# Varying a helical minibinder against an EssD-like domain

A phenylalanine sits on one strand of this target, offering an aromatic ring on a surface otherwise rich in charged and polar side chains. The target is a type VII secretion system protein containing an EssD-like domain, and the sequence here may cover only one domain of it.

Target sequence: MDKGKHFTNGRKNRLKPNVRYKTGEYDYFYETDNLGRIEKFETDKLQLTEREKRLSHSKNTLGKVKGQDHAGHLAGDRFGGSPKIDNLVSQLSDVNMKQYKKIENEWAAALKKKPPKEVTVDVEIIYHGNDMRPKEFIVNYSIDGKADFRVIKN

Starting minibinder, 93 residues: SKEVQQAYADGKAVREQMEADVRRLEAKPNRTARDKRDIAQMKQYIFALRLYKSRLRGAADDPKLERKVLRAFQRAITAIYRRFIRNYKARGN

Backbone model:
Amino acid sequence: MDKGKHFTNGRKNRLKPNVRYKTGEYDYFYETDNLGRIEKFETDKLQLTEREKRLSHSKNTLGKVKGQDHAGHLAGDRFGGSPKIDNLVSQLSDVNMKQYKKIENEWAAALKKKPPKEVTVDVEIIYHGNDMRPKEFIVNYSIDGKADFRVIKN
Amino acid sequence: SKEVQQAYADGKAVREQMEADVRRLEAKPNRTARDKRDIAQMKQYIFALRLYKSRLRGAADDPKLERKVLRAFQRAITAIYRRFIRNYKARGN
Repeated sequence: MDKGKHFTNGRKNRLKPNVRYKTGEYDYFYETDNLGRIEKFETDKLQLTEREKRLSHSKNTLGKVKGQDHAGHLAGDRFGGSPKIDNLVSQLSDVNMKQYKKIENEWAAALKKKPPKEVTVDVEIIYHGNDMRPKEFIVNYSIDGKADFRVIKN
Repeated sequence: SKEVQQAYADGKAVREQMEADVRRLEAKPNRTARDKRDIAQMKQYIFALRLYKSRLRGAADDPKLERKVLRAFQRAITAIYRRFIRNYKARGN
């Protein structure tokens, strides 16, 4: 799919259903389900951005519960993830700031080694019924070929 | 296709069983050396199955590549079952 064509229309607040797309500084891969919800984020090679400035990001993620949720990055800004809704999901503040961030810190530490370790990532986003808010995240990853996973309830 | 959907279902069943077993083993207060090896092996198989699933979805628009990946996925599922799961279950797990 051509870049930028994964949004439904000029509103750019919704994603096309049943597509595989690339976005962000390093063209990480994502997939949407039949309701246009992000169900997969993956890359064979996670990278650290060389950009110094943090990007501000969209706050209007699907199914967001005001007062409880953040617009959480699937690929964090430090990894060159898109600041648009094509890389953002509604996450509990604790998930965003602690549970998911803890895993991202492990990836960043691996990438900062000399020489950098290879980091492969495969995140599945699980929903309940037609709810646009994620129910849980299954985060699989490999660091220099050593695999691990975490299940995060949202 | 039916064959692709069956591969997704088979891969999911094997993966979910191993994910549950990893959680069970990691919750043990006194993990044996065999427990640690089983955990590490299952984590590798879980990751491999997720990678095959992703590659199969990514090949949906290329019939030759899709069939090649499907065959590799089916072989991986069978190998995990024959080489690991049967022996793991025979040990009373």

That phenylalanine is the target's F149. In the starting design, the binder's first and second helices both met it, and the second continued across the neighboring strands. Each replacement was made in the best design so far, called the working design. All structures and changes in binding described here were computed, and none was measured.

## Design 1: K53R

The K53R variant outperformed the starting design in predicted binding. On the binder's second helix, K53 had made no steady contact, while the arginine lay near the target's K40. Neighboring positive charges do not explain a gain, but K53R was carried forward.

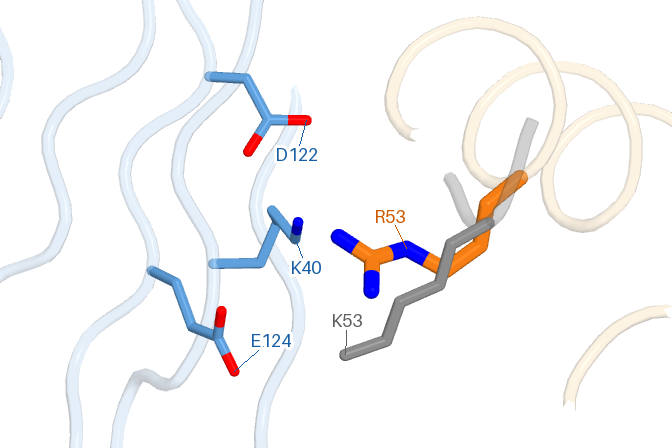
K53R near the target's K40, D122 and E124, with the old side chain in gray, the new one in orange and target residues in blue. Each close-up shows one of several predicted models, with close polar atoms joined by dashes; only those that persist from model to model count as bonds in the text.

## Design 2: R23W

The computed effect of R23W on binding was unfavorable. R23, on the binder's first helix, had only grazed the target's V151, whereas tryptophan rested against both F149 and V151. The added packing does not account for the loss, and R23 stayed.

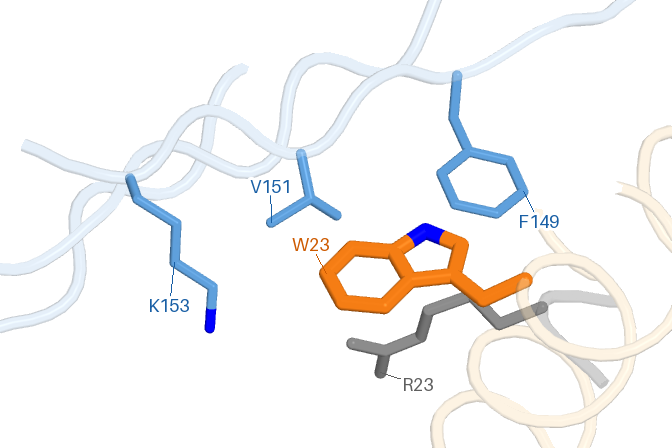
R23W beside the target's F149, V151 and K153.

## Design 3: K43N

With K43N, the binder was predicted to hold the target far less firmly. K43, on the second helix, had lain against the target's D148 and F149 and formed a salt bridge with D148. The variant could not be placed reliably on the target. Asparagine is short and neutral, so it probably lacked both the reach and the charge. K43 was retained.

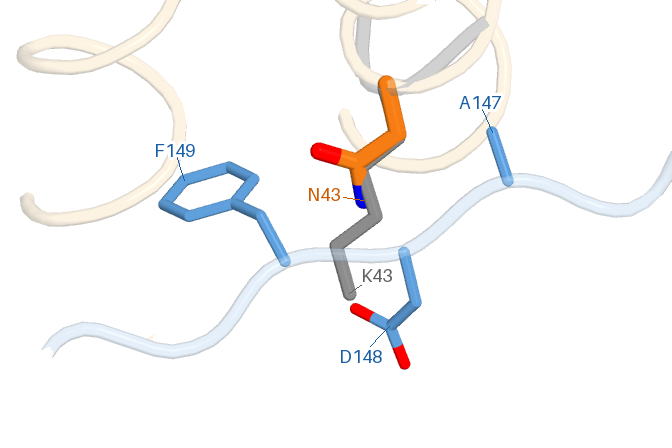
K43N laid onto the earlier design's pose, with the target's A147, D148 and F149.

## Design 4: F47V

When F47V was applied, predicted binding fell sharply. F47, on the binder's second helix, had covered a patch formed by the target's T120, N140, Y141, S142 and A147. No trustworthy arrangement emerged with valine, whose small, branched side chain was probably too short to span the patch. F47 stayed.

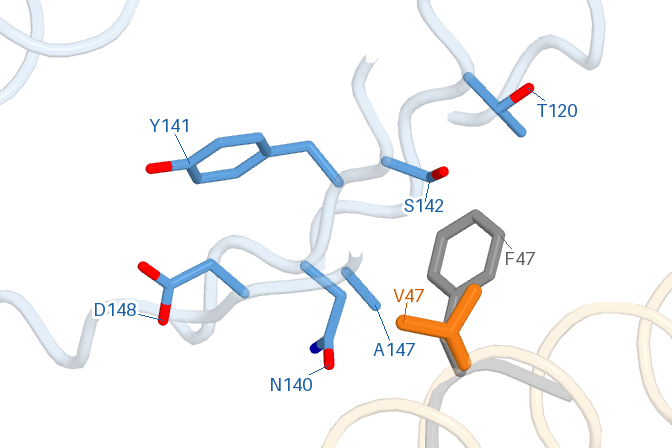
F47V laid onto the earlier design's pose, with the target's T120, N140, Y141, S142, A147 and D148.

## Design 5: R50K

The R50K variant underperformed the working design in modelled binding. R50, on the second helix, had packed against the target's D122 and N140 and formed salt bridges with D122 and E124, though it also lay near the positive K40. Lysine kept the charge but found no lasting contact, and the binder sat differently on the target. Positive charge alone appeared insufficient, and the replacement was dropped.

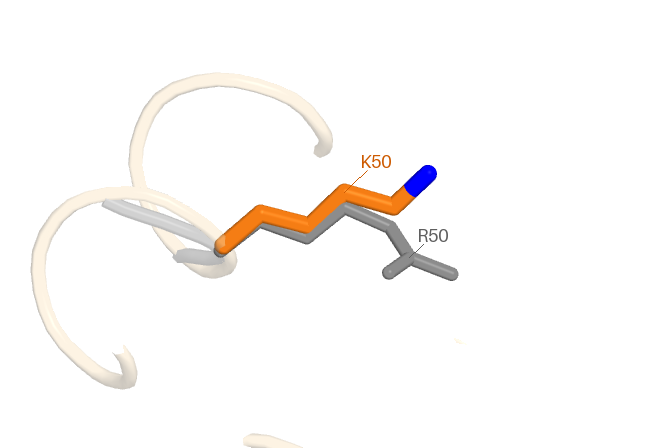
R50K with the old binder laid onto the new pose, where no target residue is close enough to be drawn.

## Design 6: F47W

F47W had an unfavorable effect on predicted binding. Tryptophan touched the same target residues as phenylalanine, so the contacts leave the loss unexplained. Its larger ring system may have fitted the patch less comfortably. The working design kept F47.

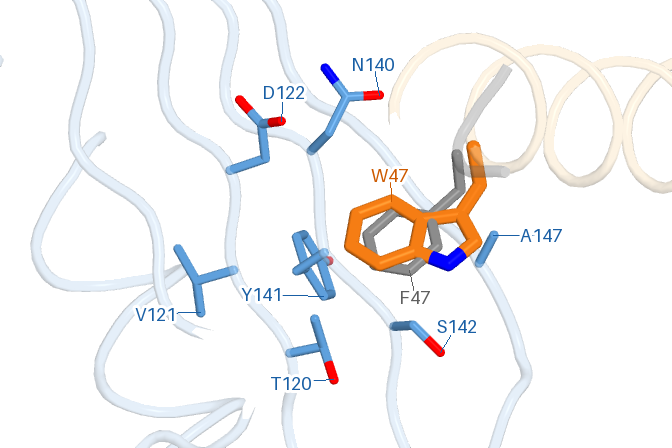
F47W among the target's T120, N140, Y141, S142 and A147.

## Design 7: R23E

With R23E, the modelled binder held the target about as firmly as before. Glutamate gave up the arginine's faint contact with the target's V151 and made no steady one of its own. That a charge reversal mattered so little suggests R23 contributed little at this stage. The replacement was not adopted.

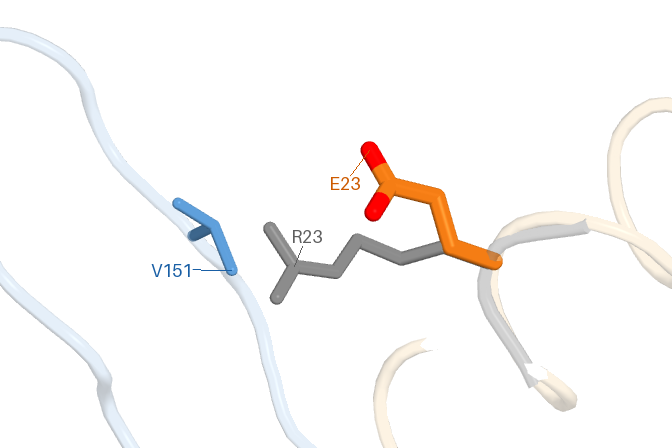
R23E near the target's V151.

## Design 8: R50L

Once R50L was introduced, predicted binding rose sharply. Leucine kept the packing against the target's D122 and N140, while losing the salt bridges to D122 and E124 and the like-charge encounter with K40. Elsewhere, the binder's R57 came to rest on the target's R20.

Charged groups pay a price for leaving water, and salt bridges do not always repay it. A compact hydrophobic side chain may have suited this spot better than arginine or lysine because it packed without placing a charge near K40. R50L joined the working design.

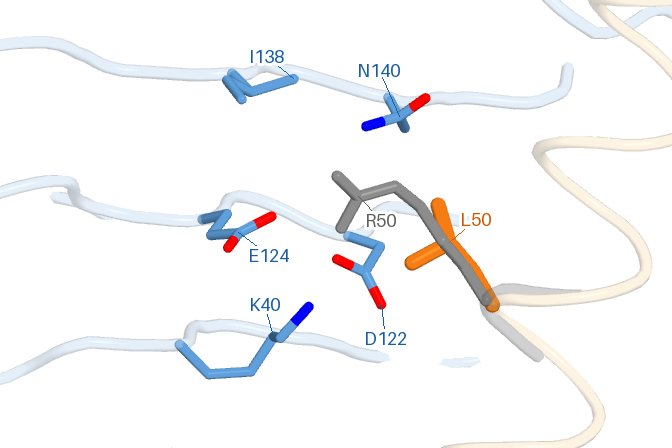
R50L with the target's K40, D122, E124, I138 and N140.

## Design 9: K43Q

The K43Q variant fell far short of the working design in predicted binding. The binder's lysine had contacted the target's A147, D148 and F149, with a salt bridge to D148. Glutamine made no stable contact, and the binder shifted to another pose. Since this longer amide also fared badly, as asparagine had, the missing charge is a likely cause. K43 stayed.

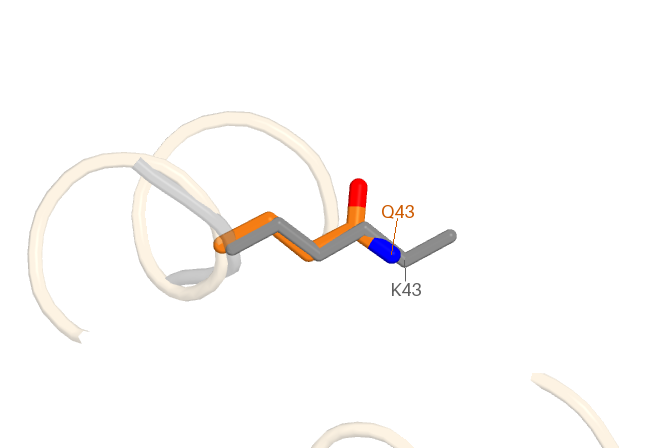
K43Q with the old binder laid onto the new pose, and no target residue near enough to be drawn.

## Design 10: Q44E

The computed effect of Q44E was strongly unfavorable. Q44, on the second helix, had hydrogen-bonded to the backbone of the target's G145, and glutamate bonded to the backbone of A147 instead. The binder's R53, which by now had a salt bridge to the target's E31, exchanged it for one to E124. Glutamine can donate a hydrogen bond while charged glutamate can only accept one, which may have mattered beside this loop. Q44 was retained.

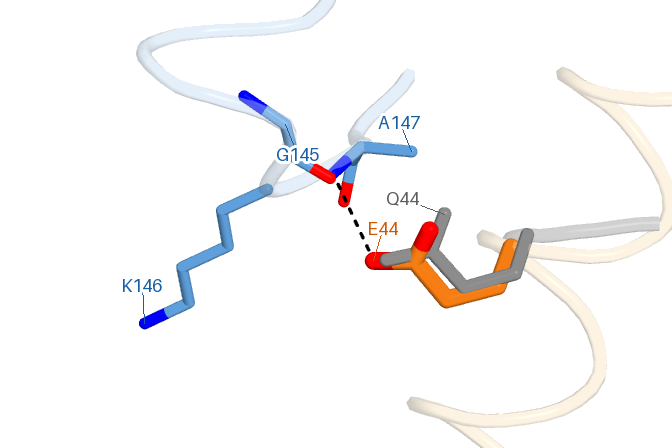
Q44E beside the target's G145, K146 and A147.

## Design 11: L50I

With L50I, the binder was expected to grip the target less firmly. Isoleucine met the target's D122 and N140 just as leucine had. However, the binder's R53 traded its salt bridge with the target's E31 for bridges with D122 and E124, and its R57 stopped packing against the target's R20. Branching closer to the backbone may have altered how the helix sat. Leucine stayed.

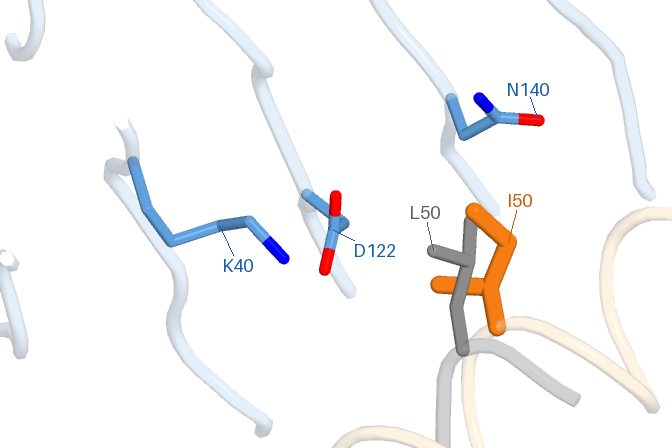
L50I with the target's K40, D122 and N140.

## Design 12: R57K

When R57K was applied, predicted binding went up. R57, on the second helix, had leaned on the target's R20 and formed a salt bridge with E31, and lysine kept only the R20 contact. The binder's R15 also lost a salt bridge to the target's E124 and came near K40. These changes offer no clear reason for the improvement. R57K was carried forward.

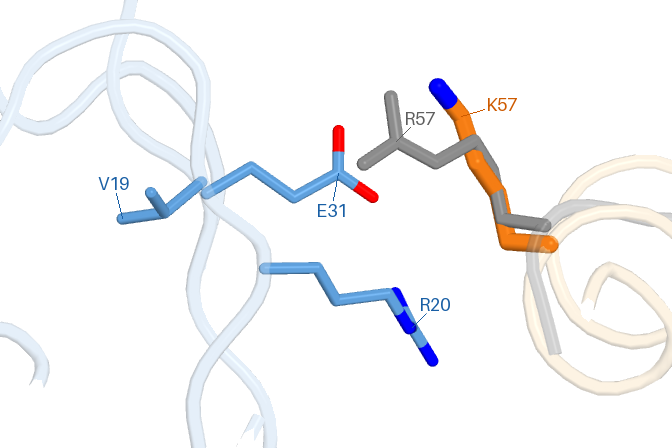
R57K near the target's V19, R20 and E31.

## Design 13: F47Q

The F47Q variant greatly underperformed the working design in computed binding. Where phenylalanine had covered the patch around the target's Y141, glutamine left the binder without a dependable pose. It reaches farther than valine, so its polarity was the more likely problem. F47 remained.

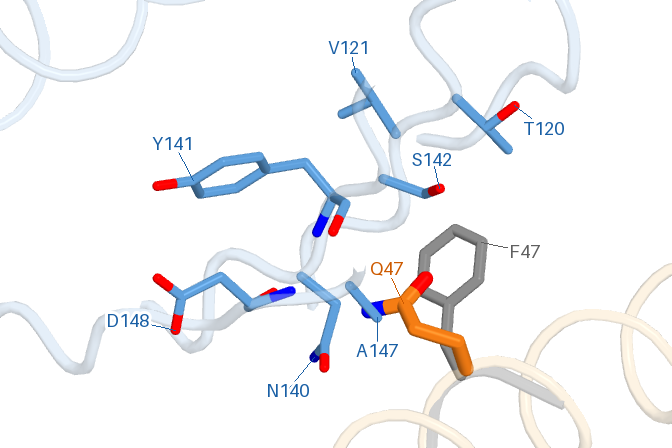
F47Q laid onto the earlier design's pose, with target residues including T120, N140, Y141, S142 and A147.

## Design 14: R53E

R53E had a strongly unfavorable effect on predicted binding. The binder's arginine had formed a salt bridge with the target's E31 despite lying near the positive R20 and K40. Glutamate might have suited those two, but the variant's placement was uncertain. Repulsion from E31 and other nearby acids is a plausible reason. R53 stayed.

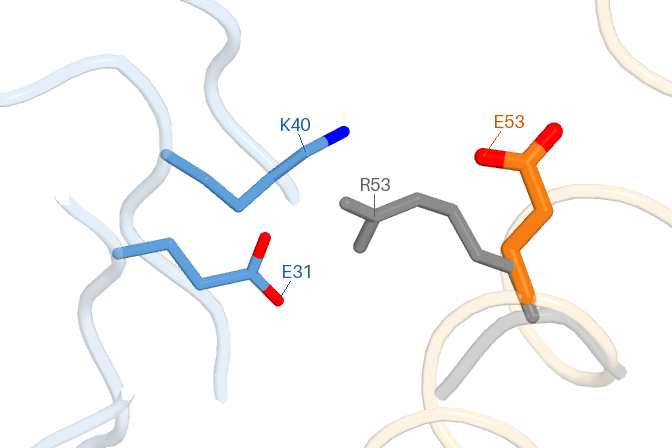
R53E laid onto the earlier design's pose, with the target's E31 and K40.

## Design 15: E19R

With E19R, the modelled binder held the target more firmly. E19, on the first helix, had rested against the target's F149. Arginine kept that contact, reached I138 and formed a salt bridge with E124. The binder's R15 also regained its bridge to E124, and several like-charge encounters disappeared. Arginine probably suited the site because its long stem could lie on hydrophobic residues while its tip met an acid. E19R entered the working design.

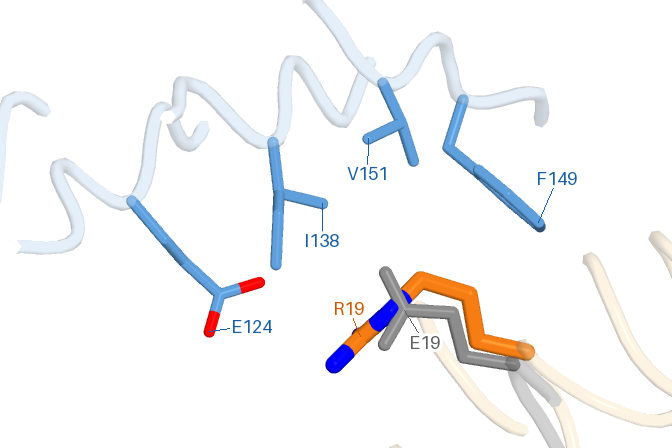
E19R with the target's E124, I138, F149 and V151.

## Design 16: F47L

After F47L was introduced, predicted binding stayed about flat. Leucine retained contact with the target's N140, S142 and A147 but lost T120 and Y141, while the binder's K43 picked up A147. An aromatic ring was apparently not essential, but the working design was left unchanged.

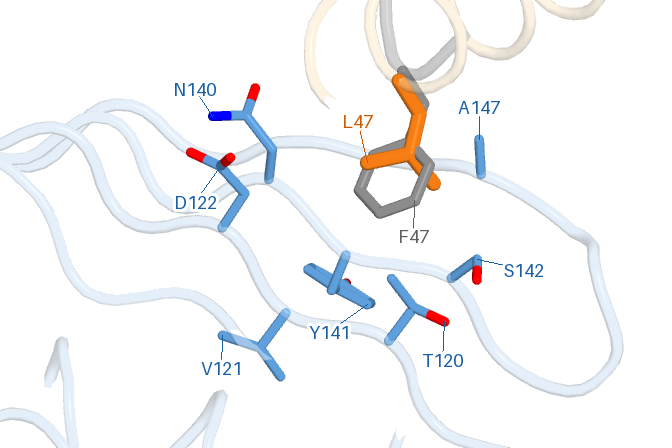
F47L among the target's T120, N140, Y141, S142 and A147.

## Design 17: F47M

The F47M variant roughly matched the working design in predicted binding. Methionine covered the target's T120, N140, Y141 and A147, missing only S142. Like leucine, it seemed to supply enough hydrophobic reach without tryptophan's bulk. F47 was kept.

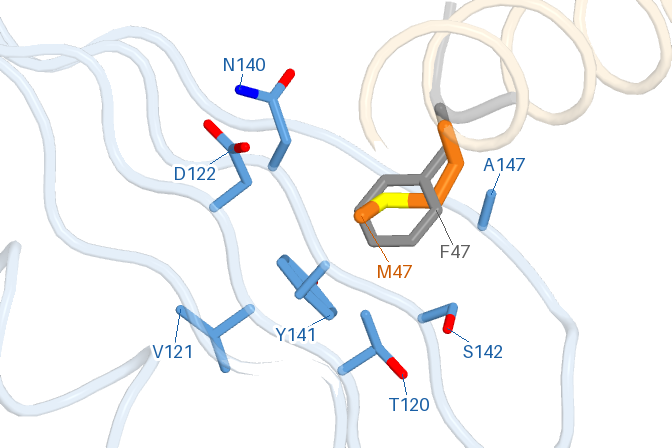
F47M among the target's T120, N140, Y141, S142 and A147.

## What this target wants from a binder

The best design overall was design 15, carrying E19R+R50L+K53R+R57K. Its predicted binding was far better than that of the start, and its interface was modelled with confidence.

Final sequence: SKEVQQAYADGKAVREQMRADVRRLEAKPNRTARDKRDIAQMKQYIFALLLYRSRLKGAADDPKLERKVLRAFQRAITAIYRRFIRNYKARGN

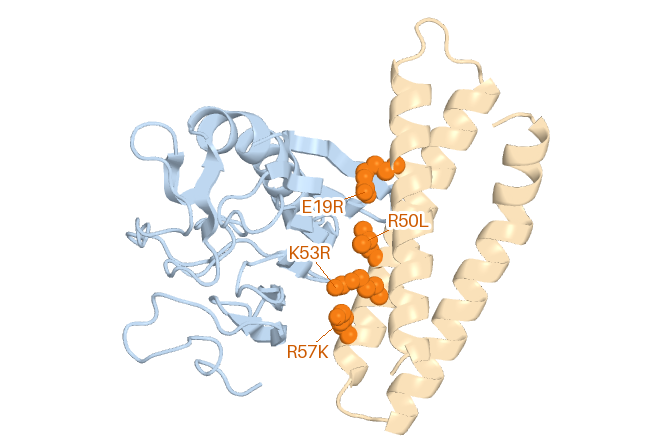
The whole final complex, with the target in pale blue, the binder in pale orange and the side chains that differ from the start as orange spheres.

The predictions favor an interface carried mainly by the binder's second helix. Position 43 did best with lysine paired to the target's D148, and position 44 with glutamine bonded to the backbone around G145. Position 47 called for a medium-to-large hydrophobic side chain, with phenylalanine, leucine and methionine about equal. Leucine was preferred at 50, against the target's D122 and N140, followed along the helix by arginine at 53 and lysine at 57. On the first helix, arginine at 19 reached the target's E124 and joined the binder's V22, R23, K43 and I46 around the target's F149.

The predictions argue against neutral amides at 43, glutamate at 44 or 53, and valine, glutamine or tryptophan at 47. They also disfavor lysine or isoleucine at 50 and tryptophan at 23. Salt bridges are best judged one position at a time, since the favored side chains made them at 19 and 43 but gave them up at 50 and 57.